# Charge and packing at a nanobody interface with PqqD

The target is the pyrroloquinoline quinone biosynthesis peptide chaperone PqqD from Actinomycetes. All structures and binding outcomes described here are computed predictions; none has been measured.

Target sequence: MDITDPTARPRLAPHVRMVFNAARGEHALLSPETVWVINATGAAIVELCDSQRTIAEIGAELRGRYDQVADGDVQRFVADLVTKHGMEVDHG

Starting nanobody, numbered sequentially along the chain as the target is: QVQLQESGGGLVQAGGSLRLSCAASGIILSEDWTAWYRQTPGKQRERIAIILDDGSTNYVDSVKGRFTISRDDAKNTMYLQMNSLIPEDTAVYYCNLLILERGRLDEFWGRGTQVTVSS

Predicted starting complex, target first:
Amino acid sequence: MDITDPTARPRLAPHVRMVFNAARGEHALLSPETVWVINATGAAIVELCDSQRTIAEIGAELRGRYDQVADGDVQRFVADLVTKHGMEVDHG
Amino acid sequence: QVQLQESGGGLVQAGGSLRLSCAASGIILSEDWTAWYRQTPGKQRERIAIILDDGSTNYVDSVKGRFTISRDDAKNTMYLQMNSLIPEDTAVYYCNLLILERGRLDEFWGRGTQVTVSS
Repeated sequence: MDITDPTARPRLAPHVRMVFNAARGEHALLSPETVWVINATGAAIVELCDSQRTIAEIGAELRGRYDQVADGDVQRFVADLVTKHGMEVDHG
Repeated sequence: QVQLQESGGGLVQAGGSLRLSCAASGIILSEDWTAWYRQTPGKQRERIAIILDDGSTNYVDSVKGRFTISRDDAKNTMYLQMNSLIPEDTAVYYCNLLILERGRLDEFWGRGTQVTVSS
């Protein structure tokens, strides 16, 4: 299982969407069964998960915009959500 | 102290309708997210509908088009309108309040109300 493969192309799982609570200033991923609170970095990653960008490309794009995105942060975020059924990946 | 109280459950014939209510005290519902869950014996509690702070809603497929979640901000009360009921809708229905705060999800629950759909 290569869910940490940097060439994989992630997307939110079906029926999962990102939402923002303006009163609380918090992002979350919402599914019929669960809610996952995510921080600003996670929200930025999700915005780039379009099933066309690879994990490596997402990481490179975020490091170009935000200095505090470490190598492997995108891989770990995606792997965690795949395990929780919040994301899916396409393999080439 | 946050309290949620469900009402409106009962016995109804298949094809019928019920409206569940969830009255809240100790908190203003419109600032956070509220949801309806249901649970049948031996199964995990499942969320079937949610209404967000901006009024947007989400439903599981099994209830789409038949159930409508809504909120009356003046009464600080959430509702679930259930139409075209089928025996598979028989369950205990729970009101749930979800507060996203400082990277955490805090949840509050009502006691539940029984809905029984007979054929």

## Charges facing R17 and R24

The first variant, D32E/N58E/E101R, is compared with the starting nanobody, which serves as the first reference, the best design so far. In CDR1, binder D32 forms a salt bridge with target R24, as does E101 in CDR3. N58, in CDR2, makes only slight contact with target R17, L30 and P32. If D32E/N58E/E101R were made, binding to the target would probably be improved, and the variant becomes the reference. E32 keeps the salt bridge with R24, and E58 forms a new one with R17. R101, by contrast, places like charge close to R24. Around them, E31 now packs against A23, I99 against R24 and L100 against A28, while W33 loses N21, I50 loses most of its contact with L30, and G103 loses its backbone hydrogen bond to E26. The new acid facing R17 is a likely contributor, though the three mutations are not separated.

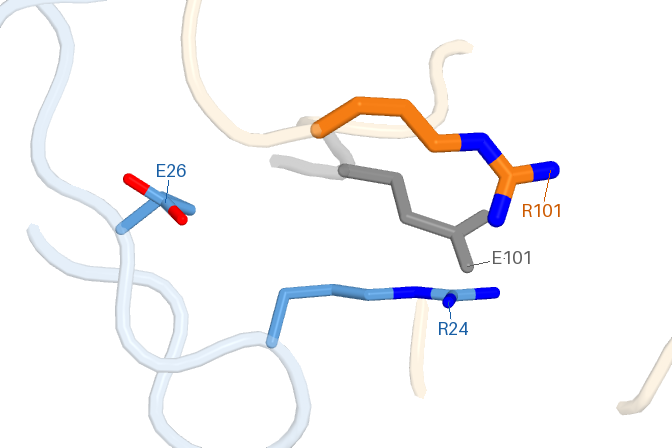
Close-up of E101R near target R24 and E26, with the old side chain in gray, the new one in orange and the target's residues in blue. These views use one predicted model apiece and draw its polar contacts as dashes; some don't hold up in repeat predictions, and the text doesn't count them.

## CDR2 at N21 and CDR3 at V35

The next variant is D53V/R104F. In the reference, D53 of CDR2 packs against target N21 and its side chain hydrogen-bonds to the backbone of A22. R104 of CDR3 only grazes V37. The interface with the target after D53V/R104F is plausibly much less stable, and the reference stands. The model no longer settles on a reliable placement of the binder, so no new contacts can be read. Valine cannot make the hydrogen bond that D53 makes, which may explain part of the loss; the share due to R104F is unknown.

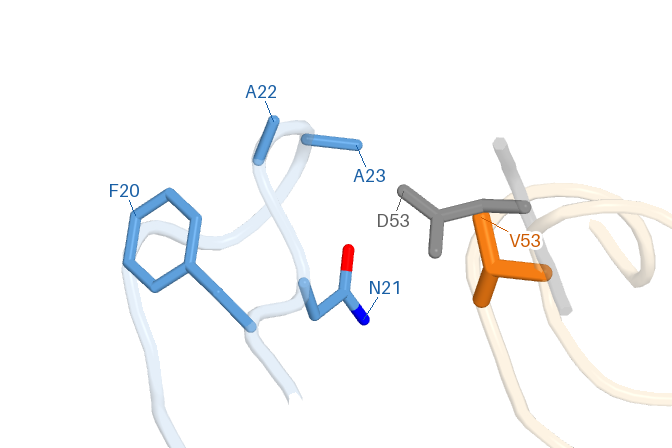
Close-up of D53V with target F20, N21, A22 and A23.

L98I/G103D stays within CDR3. L98 packs against target V35, and G103 has a marginal contact with V37. Summary for L98I/G103D: a neutral change, as predicted, and the reference is kept. I98 has a weaker contact with V35, and D103 lies at the edge of V37 and N39. Elsewhere W33 regains N21 while L100 loses V37. Isoleucine is as nonpolar as leucine, which probably helps position 98 tolerate the exchange.

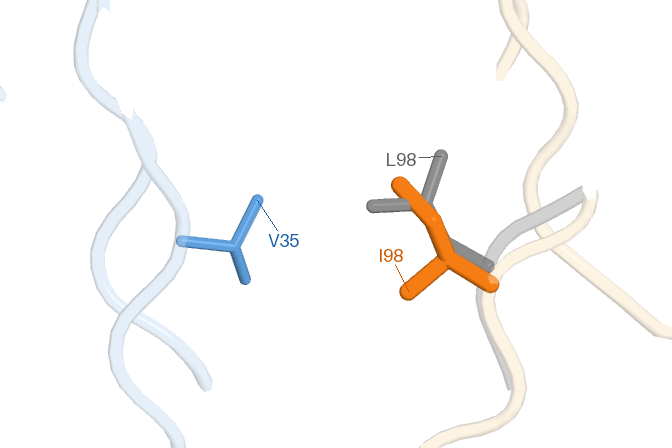
Close-up of L98I with target V35.

## The aromatic at 33 and its CDR2 neighbours

W33R/S56P joins a CDR1 mutation to one in CDR2. W33 packs against target V19, A28 and V35, a nonpolar group, whereas S56 has little contact with R17. Comment attached to W33R/S56P: seems to hurt predicted binding badly, so the reference is unchanged. The complex is not modelled with any confidence, and the fate of these contacts stays open. A charged arginine is probably a poor substitute for an aromatic ring among nonpolar residues, though S56P may also contribute.

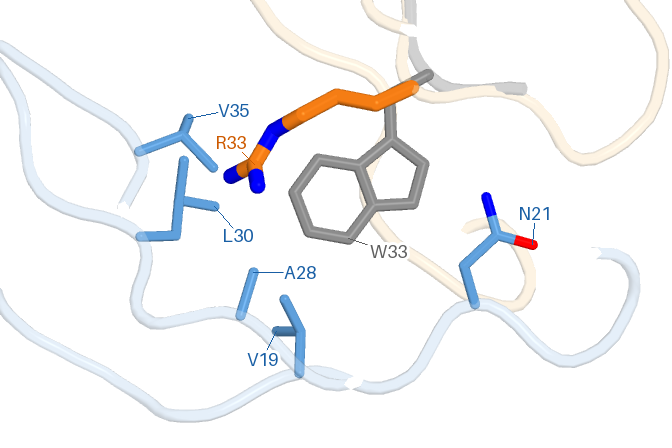
Close-up of W33R, laid onto the earlier design's pose, with target V19, N21, A28, L30 and V35.

Both mutations of I50V/D53E lie in CDR2. I50 has only a light contact with target L30; D53 holds N21 and the backbone of A22. If I50V/D53E were made, binding to the target would probably be severely compromised, and the reference stays in place. Again the prediction yields no dependable interface. Glutamate keeps the negative charge of D53 but is longer, so the site may be sensitive to length as well as charge. The pairing with I50V leaves this unproven.

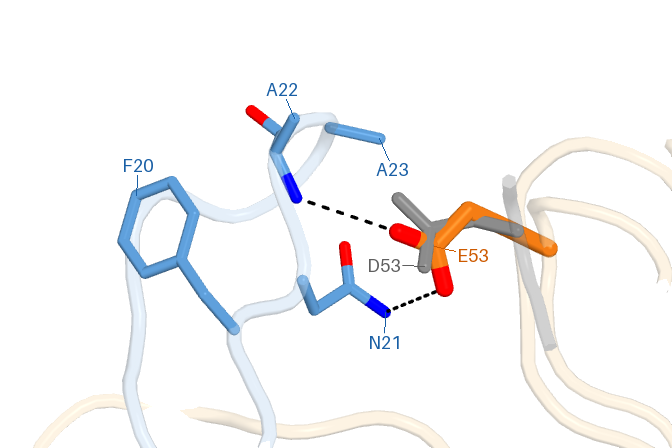
Close-up of D53E with target F20, N21, A22 and A23.

## CDR1 and CDR3 around R24 and E26

In E32W/L100M, the first mutation replaces the CDR1 acid that forms a salt bridge with target R24. The second replaces a CDR3 leucine that packs against E26, A28 and V37. The interface with the target after E32W/L100M is plausibly far less stable, and the variant is set aside. No trustworthy arrangement of the two chains emerges. Tryptophan has no charge to offer R24, a plausible cause of the loss, but the effect of L100M cannot be told apart from it.

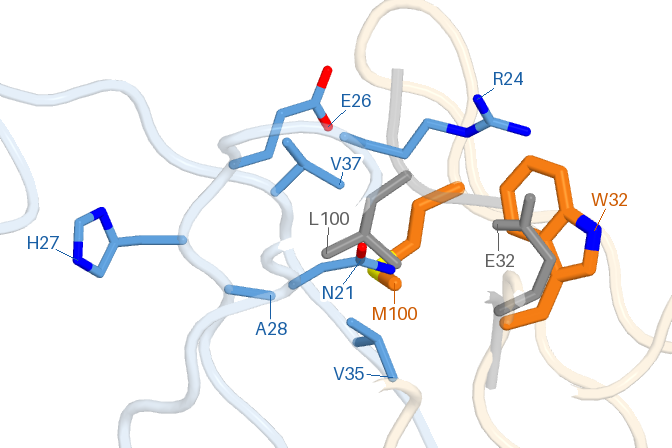
Close-up of E32W and L100M with target N21, R24, E26, H27, A28, V35 and V37.

E32K/E58K/R102F touches three polar contacts. E32 and E58 form salt bridges with target R24 and R17 respectively, and the backbone of R102 hydrogen-bonds to E26. Summary for E32K/E58K/R102F: a large setback in the prediction, with the reference retained. The binder's position on the target becomes uncertain. Two lysines would set positive charge against positive charge where the reference has attraction, which probably accounts for much of the result. What R102F adds is not known.

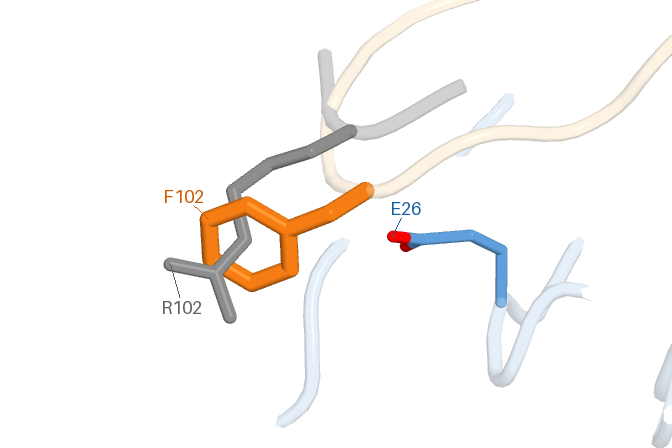
Close-up of R102F, laid onto the earlier design's pose, with target E26.

E32T/I99D/G103Q changes the same CDR1 acid along with two CDR3 residues. Besides the salt bridge of E32 with target R24, the reference has I99 packed against R24 and G103 just reaching V37. Comment attached to E32T/I99D/G103Q: seems to hurt predicted binding strongly, and the reference is not replaced. The model gives no firm interface. Threonine is uncharged, so the salt bridge from position 32 would be lost. I99D introduces another acid near R24, but the combination shows no benefit from it.

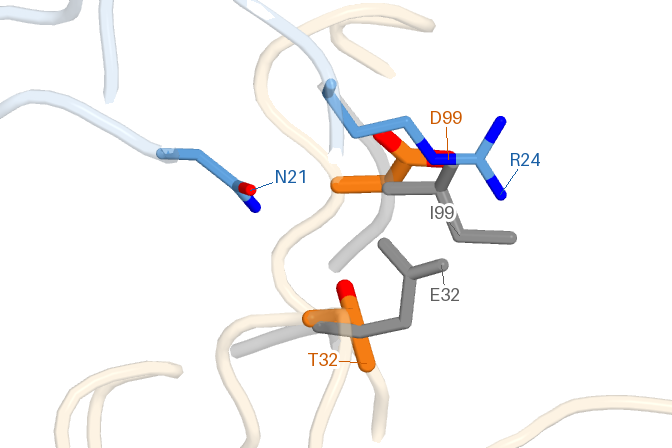
Close-up of E32T and I99D, laid onto the earlier design's pose, with target N21 and R24.

## CDR2 across R17, V19 and N21

D53L/E58Q/L100I alters two CDR2 acids and a CDR3 leucine. D53 holds target N21 and the backbone of A22, E58 forms the salt bridge with R17, and L100 packs against E26, A28 and V37. If D53L/E58Q/L100I were made, binding to the target would probably be greatly weakened, and the reference carries on. Its predicted complex is too uncertain to interpret. Both acids become uncharged, a likely handicap beside R17 in particular, though L100I may matter too.

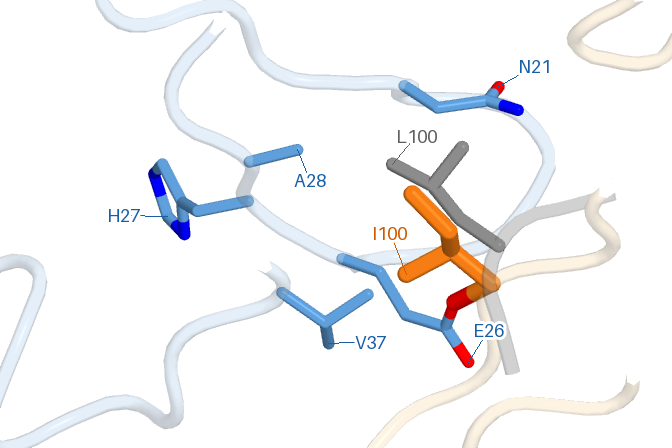
Close-up of L100I with target N21, E26, H27, A28 and V37.

L52F/E58I makes CDR2 more nonpolar. L52 packs against target V19, and E58 forms its salt bridge with R17. The interface with the target after L52F/E58I is plausibly less stable, and the reference remains. Here the model does show contacts. F52 packs against V19 and L30, and I58 against R17. W33 gains N21 but loses V35; R47 gains packing against L30 and a backbone-to-backbone hydrogen bond with P32. E31 loses both its backbone hydrogen bond to N21 and its packing against A23. The added nonpolar contact probably does not make up for the lost charge pair at R17.

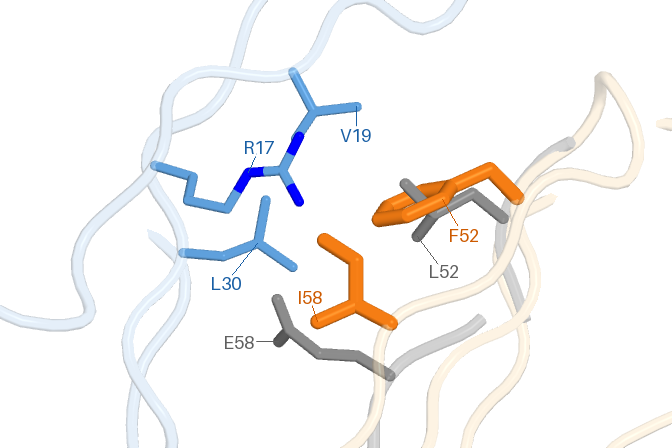
Close-up of L52F and E58I with target R17, V19 and L30.

E32Y/D53Q/S56F spans CDR1 and CDR2. It replaces the partner of target R24, the residue that holds N21 and the backbone of A22, and a serine only lightly in contact with R17. Summary for E32Y/D53Q/S56F: a major setback, by prediction, and the reference holds. No binding arrangement is predicted reliably. Neither tyrosine nor glutamine carries the negative charge of the residue it replaces, which probably contributes, but the three mutations cannot be ranked.

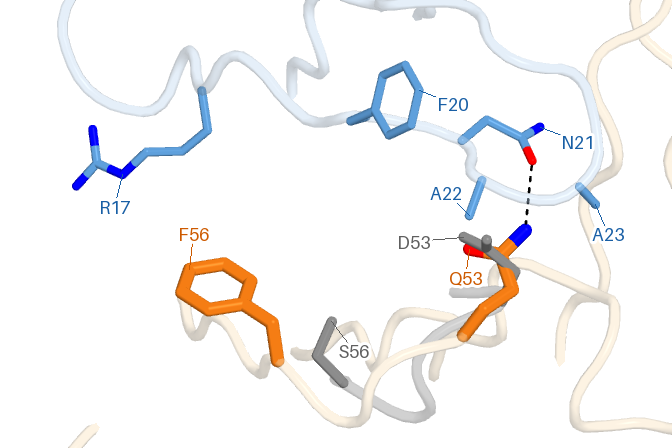
Close-up of D53Q and S56F with target R17, F20, N21, A22 and A23.

E58L/R104L puts leucine at two charged positions. E58 forms the salt bridge with target R17, while R104 only brushes V37. Comment attached to E58L/R104L: seems to hurt predicted binding severely, leaving the reference as it was. The computed pose cannot be trusted. Leucine cannot pair with the charge of R17, the more direct explanation given how little R104 touches, though a role for R104L is not excluded.

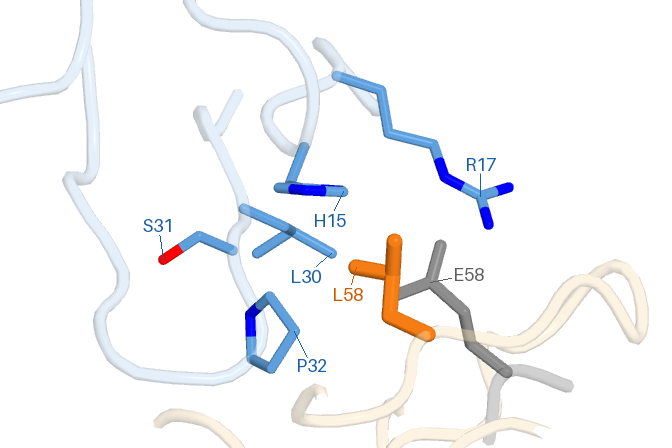
Close-up of E58L with target H15, R17, L30, S31 and P32.

L52I/D53N consists of two small changes. L52 packs against target V19; its neighbour D53 packs against N21 and hydrogen-bonds to the backbone of A22. If L52I/D53N were made, binding to the target would probably be heavily compromised, and the reference persists. The prediction loses its confident interface. Asparagine is close in size to aspartate and can still hydrogen-bond, and isoleucine remains nonpolar, so the contacts do not explain so large a loss.

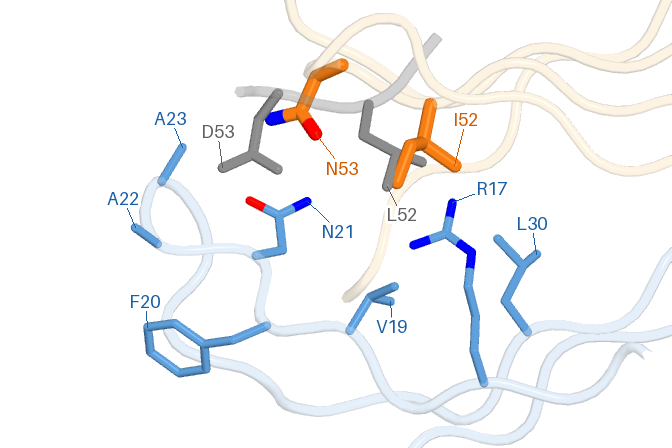
Close-up of L52I and D53N with target R17, V19, F20, N21, A22, A23 and L30.

I27Y/E31M/D53Y combines two CDR1 mutations with one in CDR2. I27 is at the margin of target R24. E31 packs against A23, and its backbone hydrogen-bonds to N21, the residue against which D53 also packs. The interface with the target after I27Y/E31M/D53Y is plausibly much weaker, and the reference is unaltered. Where the binder would sit is left unresolved. Tyrosine is far bulkier than aspartate and may not fit at position 53, but the two CDR1 mutations could also be responsible.

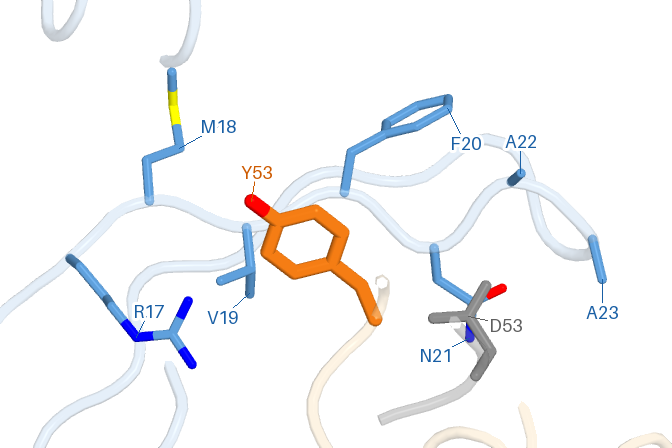
Close-up of D53Y, laid onto the earlier design's pose, with target R17, M18, V19, F20, N21, A22 and A23.

## From the A23 edge to V35 and V37

E31P/E58R/L105I reaches all three CDRs. E31 contacts target N21 and A23, E58 forms the salt bridge with R17, and L105 of CDR3 packs against V35 and V37. Summary for E31P/E58R/L105I: a severe setback on the computed evidence, and the reference is kept. No stable docking is predicted. Arginine at 58 would face R17 with like charge, probably a substantial penalty, although the other two mutations are not cleared.

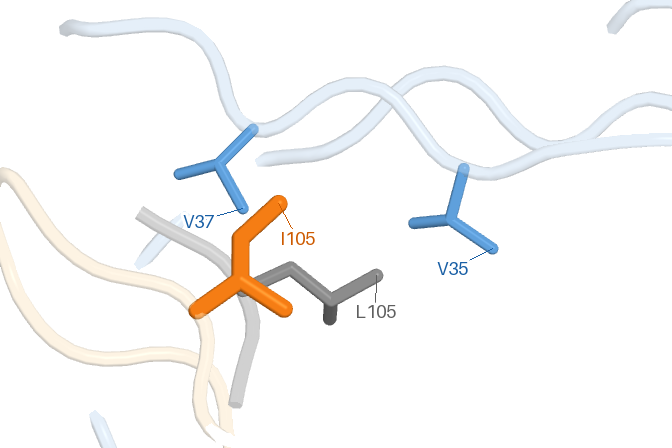
Close-up of L105I, laid onto the earlier design's pose, with target V35 and V37.

L98F/R101L/G103P lies wholly in CDR3. L98 packs against target V35, R101 sits near the like-charged R24, and G103 has a faint contact with V37. Comment attached to L98F/R101L/G103P: seems to be strongly harmful to predicted binding, so the reference does not change. The modelled interface is again unreliable. Removing the like charge at 101 might be expected to help, yet the set fails in the prediction, and the contacts do not show which mutation is to blame.

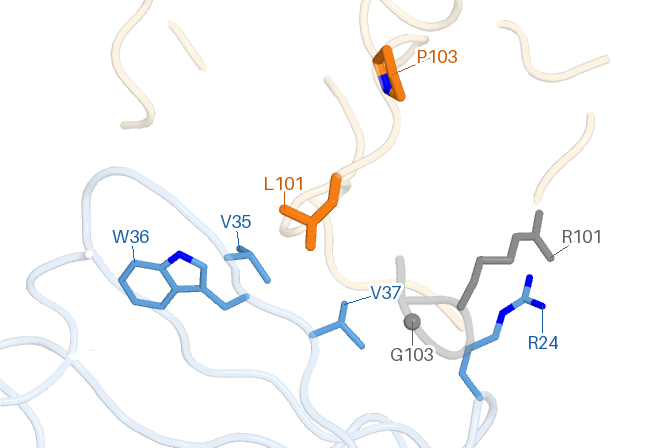
Close-up of R101L and G103P, laid onto the earlier design's pose, with target R24, V35, W36 and V37.

S56P/L105Q pairs a CDR2 mutation with one in CDR3. S56 has minor contact with target R17, and L105 packs against V35 and V37. If S56P/L105Q were made, binding to the target would probably be badly compromised, and the reference stands as before. No confident contacts remain to describe. Glutamine is polar where the reference sets leucine against two valines, a probable mismatch, with S56P as a possible second cause.

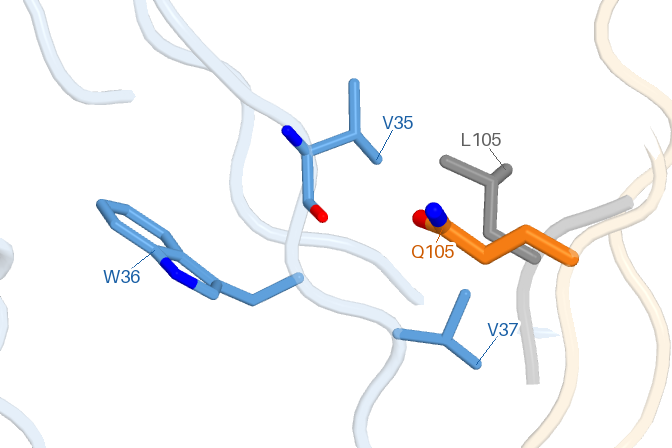
Close-up of L105Q with target V35, W36 and V37.

## Positions 98 and 102, then 33 and 56

L98M/R102K changes two CDR3 residues. L98 packs against target V35, and the backbone of R102 hydrogen-bonds to E26. The interface with the target after L98M/R102K is plausibly more stable, and this variant becomes the reference. M98 still packs against V35, while K102 keeps only a slight contact with E26 and the backbone hydrogen bond is gone. Methionine preserves the nonpolar character of position 98, but the listed contacts do not account for the gain.

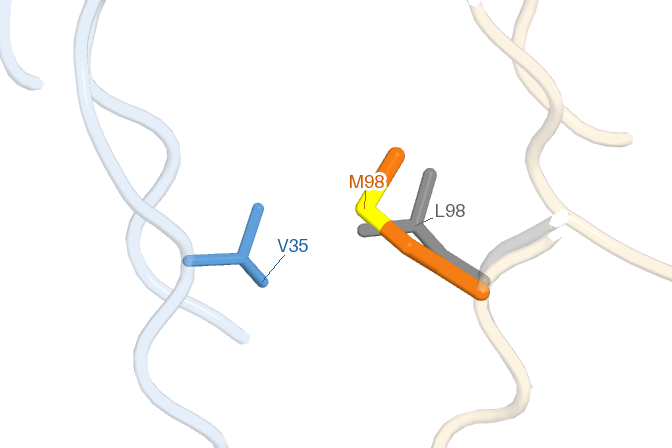
Close-up of L98M with target V35.

W33F/S56E is built on that new reference. W33 packs against target V19, A28 and V35; S56 has little contact with R17. Summary for W33F/S56E: an improvement, as predicted, and the variant is taken as the reference. F33 packs against V19 and N21, giving up A28 and V35, and E56 forms a salt bridge with R17. This second acid facing R17 is a probable source of the gain, though W33F is not tested apart from it.

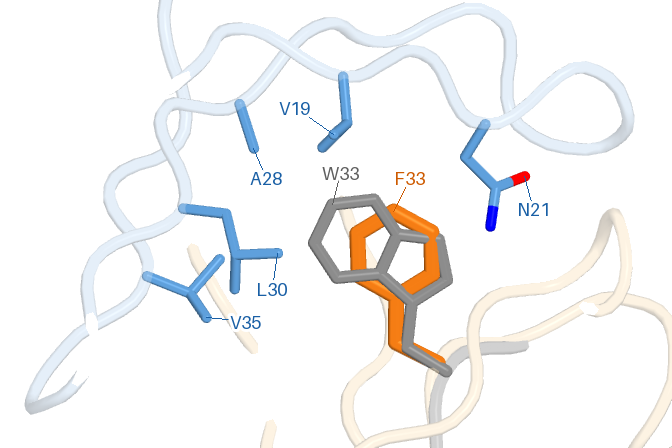
Close-up of W33F with target V19, N21, A28, L30 and V35.

## The complete interface

The last reference is the best design overall, and its binding is predicted to be far better than that of the starting nanobody. It combines D32E, W33F, S56E, N58E, L98M, E101R and R102K.

Final nanobody: QVQLQESGGGLVQAGGSLRLSCAASGIILSEEFTAWYRQTPGKQRERIAIILDDGETEYVDSVKGRFTISRDDAKNTMYLQMNSLIPEDTAVYYCNLMILRKGRLDEFWGRGTQVTVSS

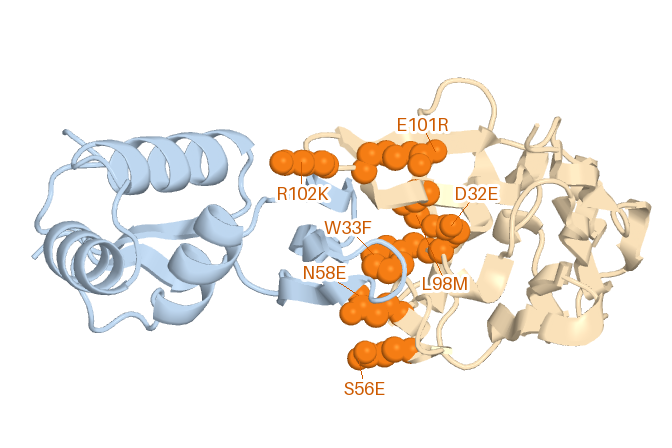
The whole final complex, with the target in pale blue, the binder in pale orange and the side chains that differ from the start as orange spheres.

## What PqqD wants from a binder

The predictions favor acids opposite the target's arginines. Binder E58 and E56 both pair with R17, and E32 pairs with R24. At 58, neutral or positive replacements appear only in weaker variants; at 32, so do tryptophan, threonine, tyrosine and lysine. None of these was tried alone.

They also favor keeping D53, which holds N21 and the backbone of A22. Six replacements, including the closely related glutamate and asparagine, all accompany losses, always with other mutations.

The nonpolar contacts call for matching side chains. Position 33 accepts tryptophan or phenylalanine near V19, while arginine appears in a failed pair. L52 against V19, L100 against A28 and V37, and L105 against V35 and V37 are best left as leucine on present evidence. Position 98 is more tolerant: leucine, isoleucine and methionine all serve beside V35, whereas phenylalanine occurs only in a failed set.

The main things to avoid are positive charge facing R17 or R24 from positions 58 and 32, and polar groups among the valines. R101 is a caution against making the charge rule absolute, since it lies near R24 in the best design. Proline at 31, 56 or 103 also occurs only in failed combinations, so its own effect remains unsettled.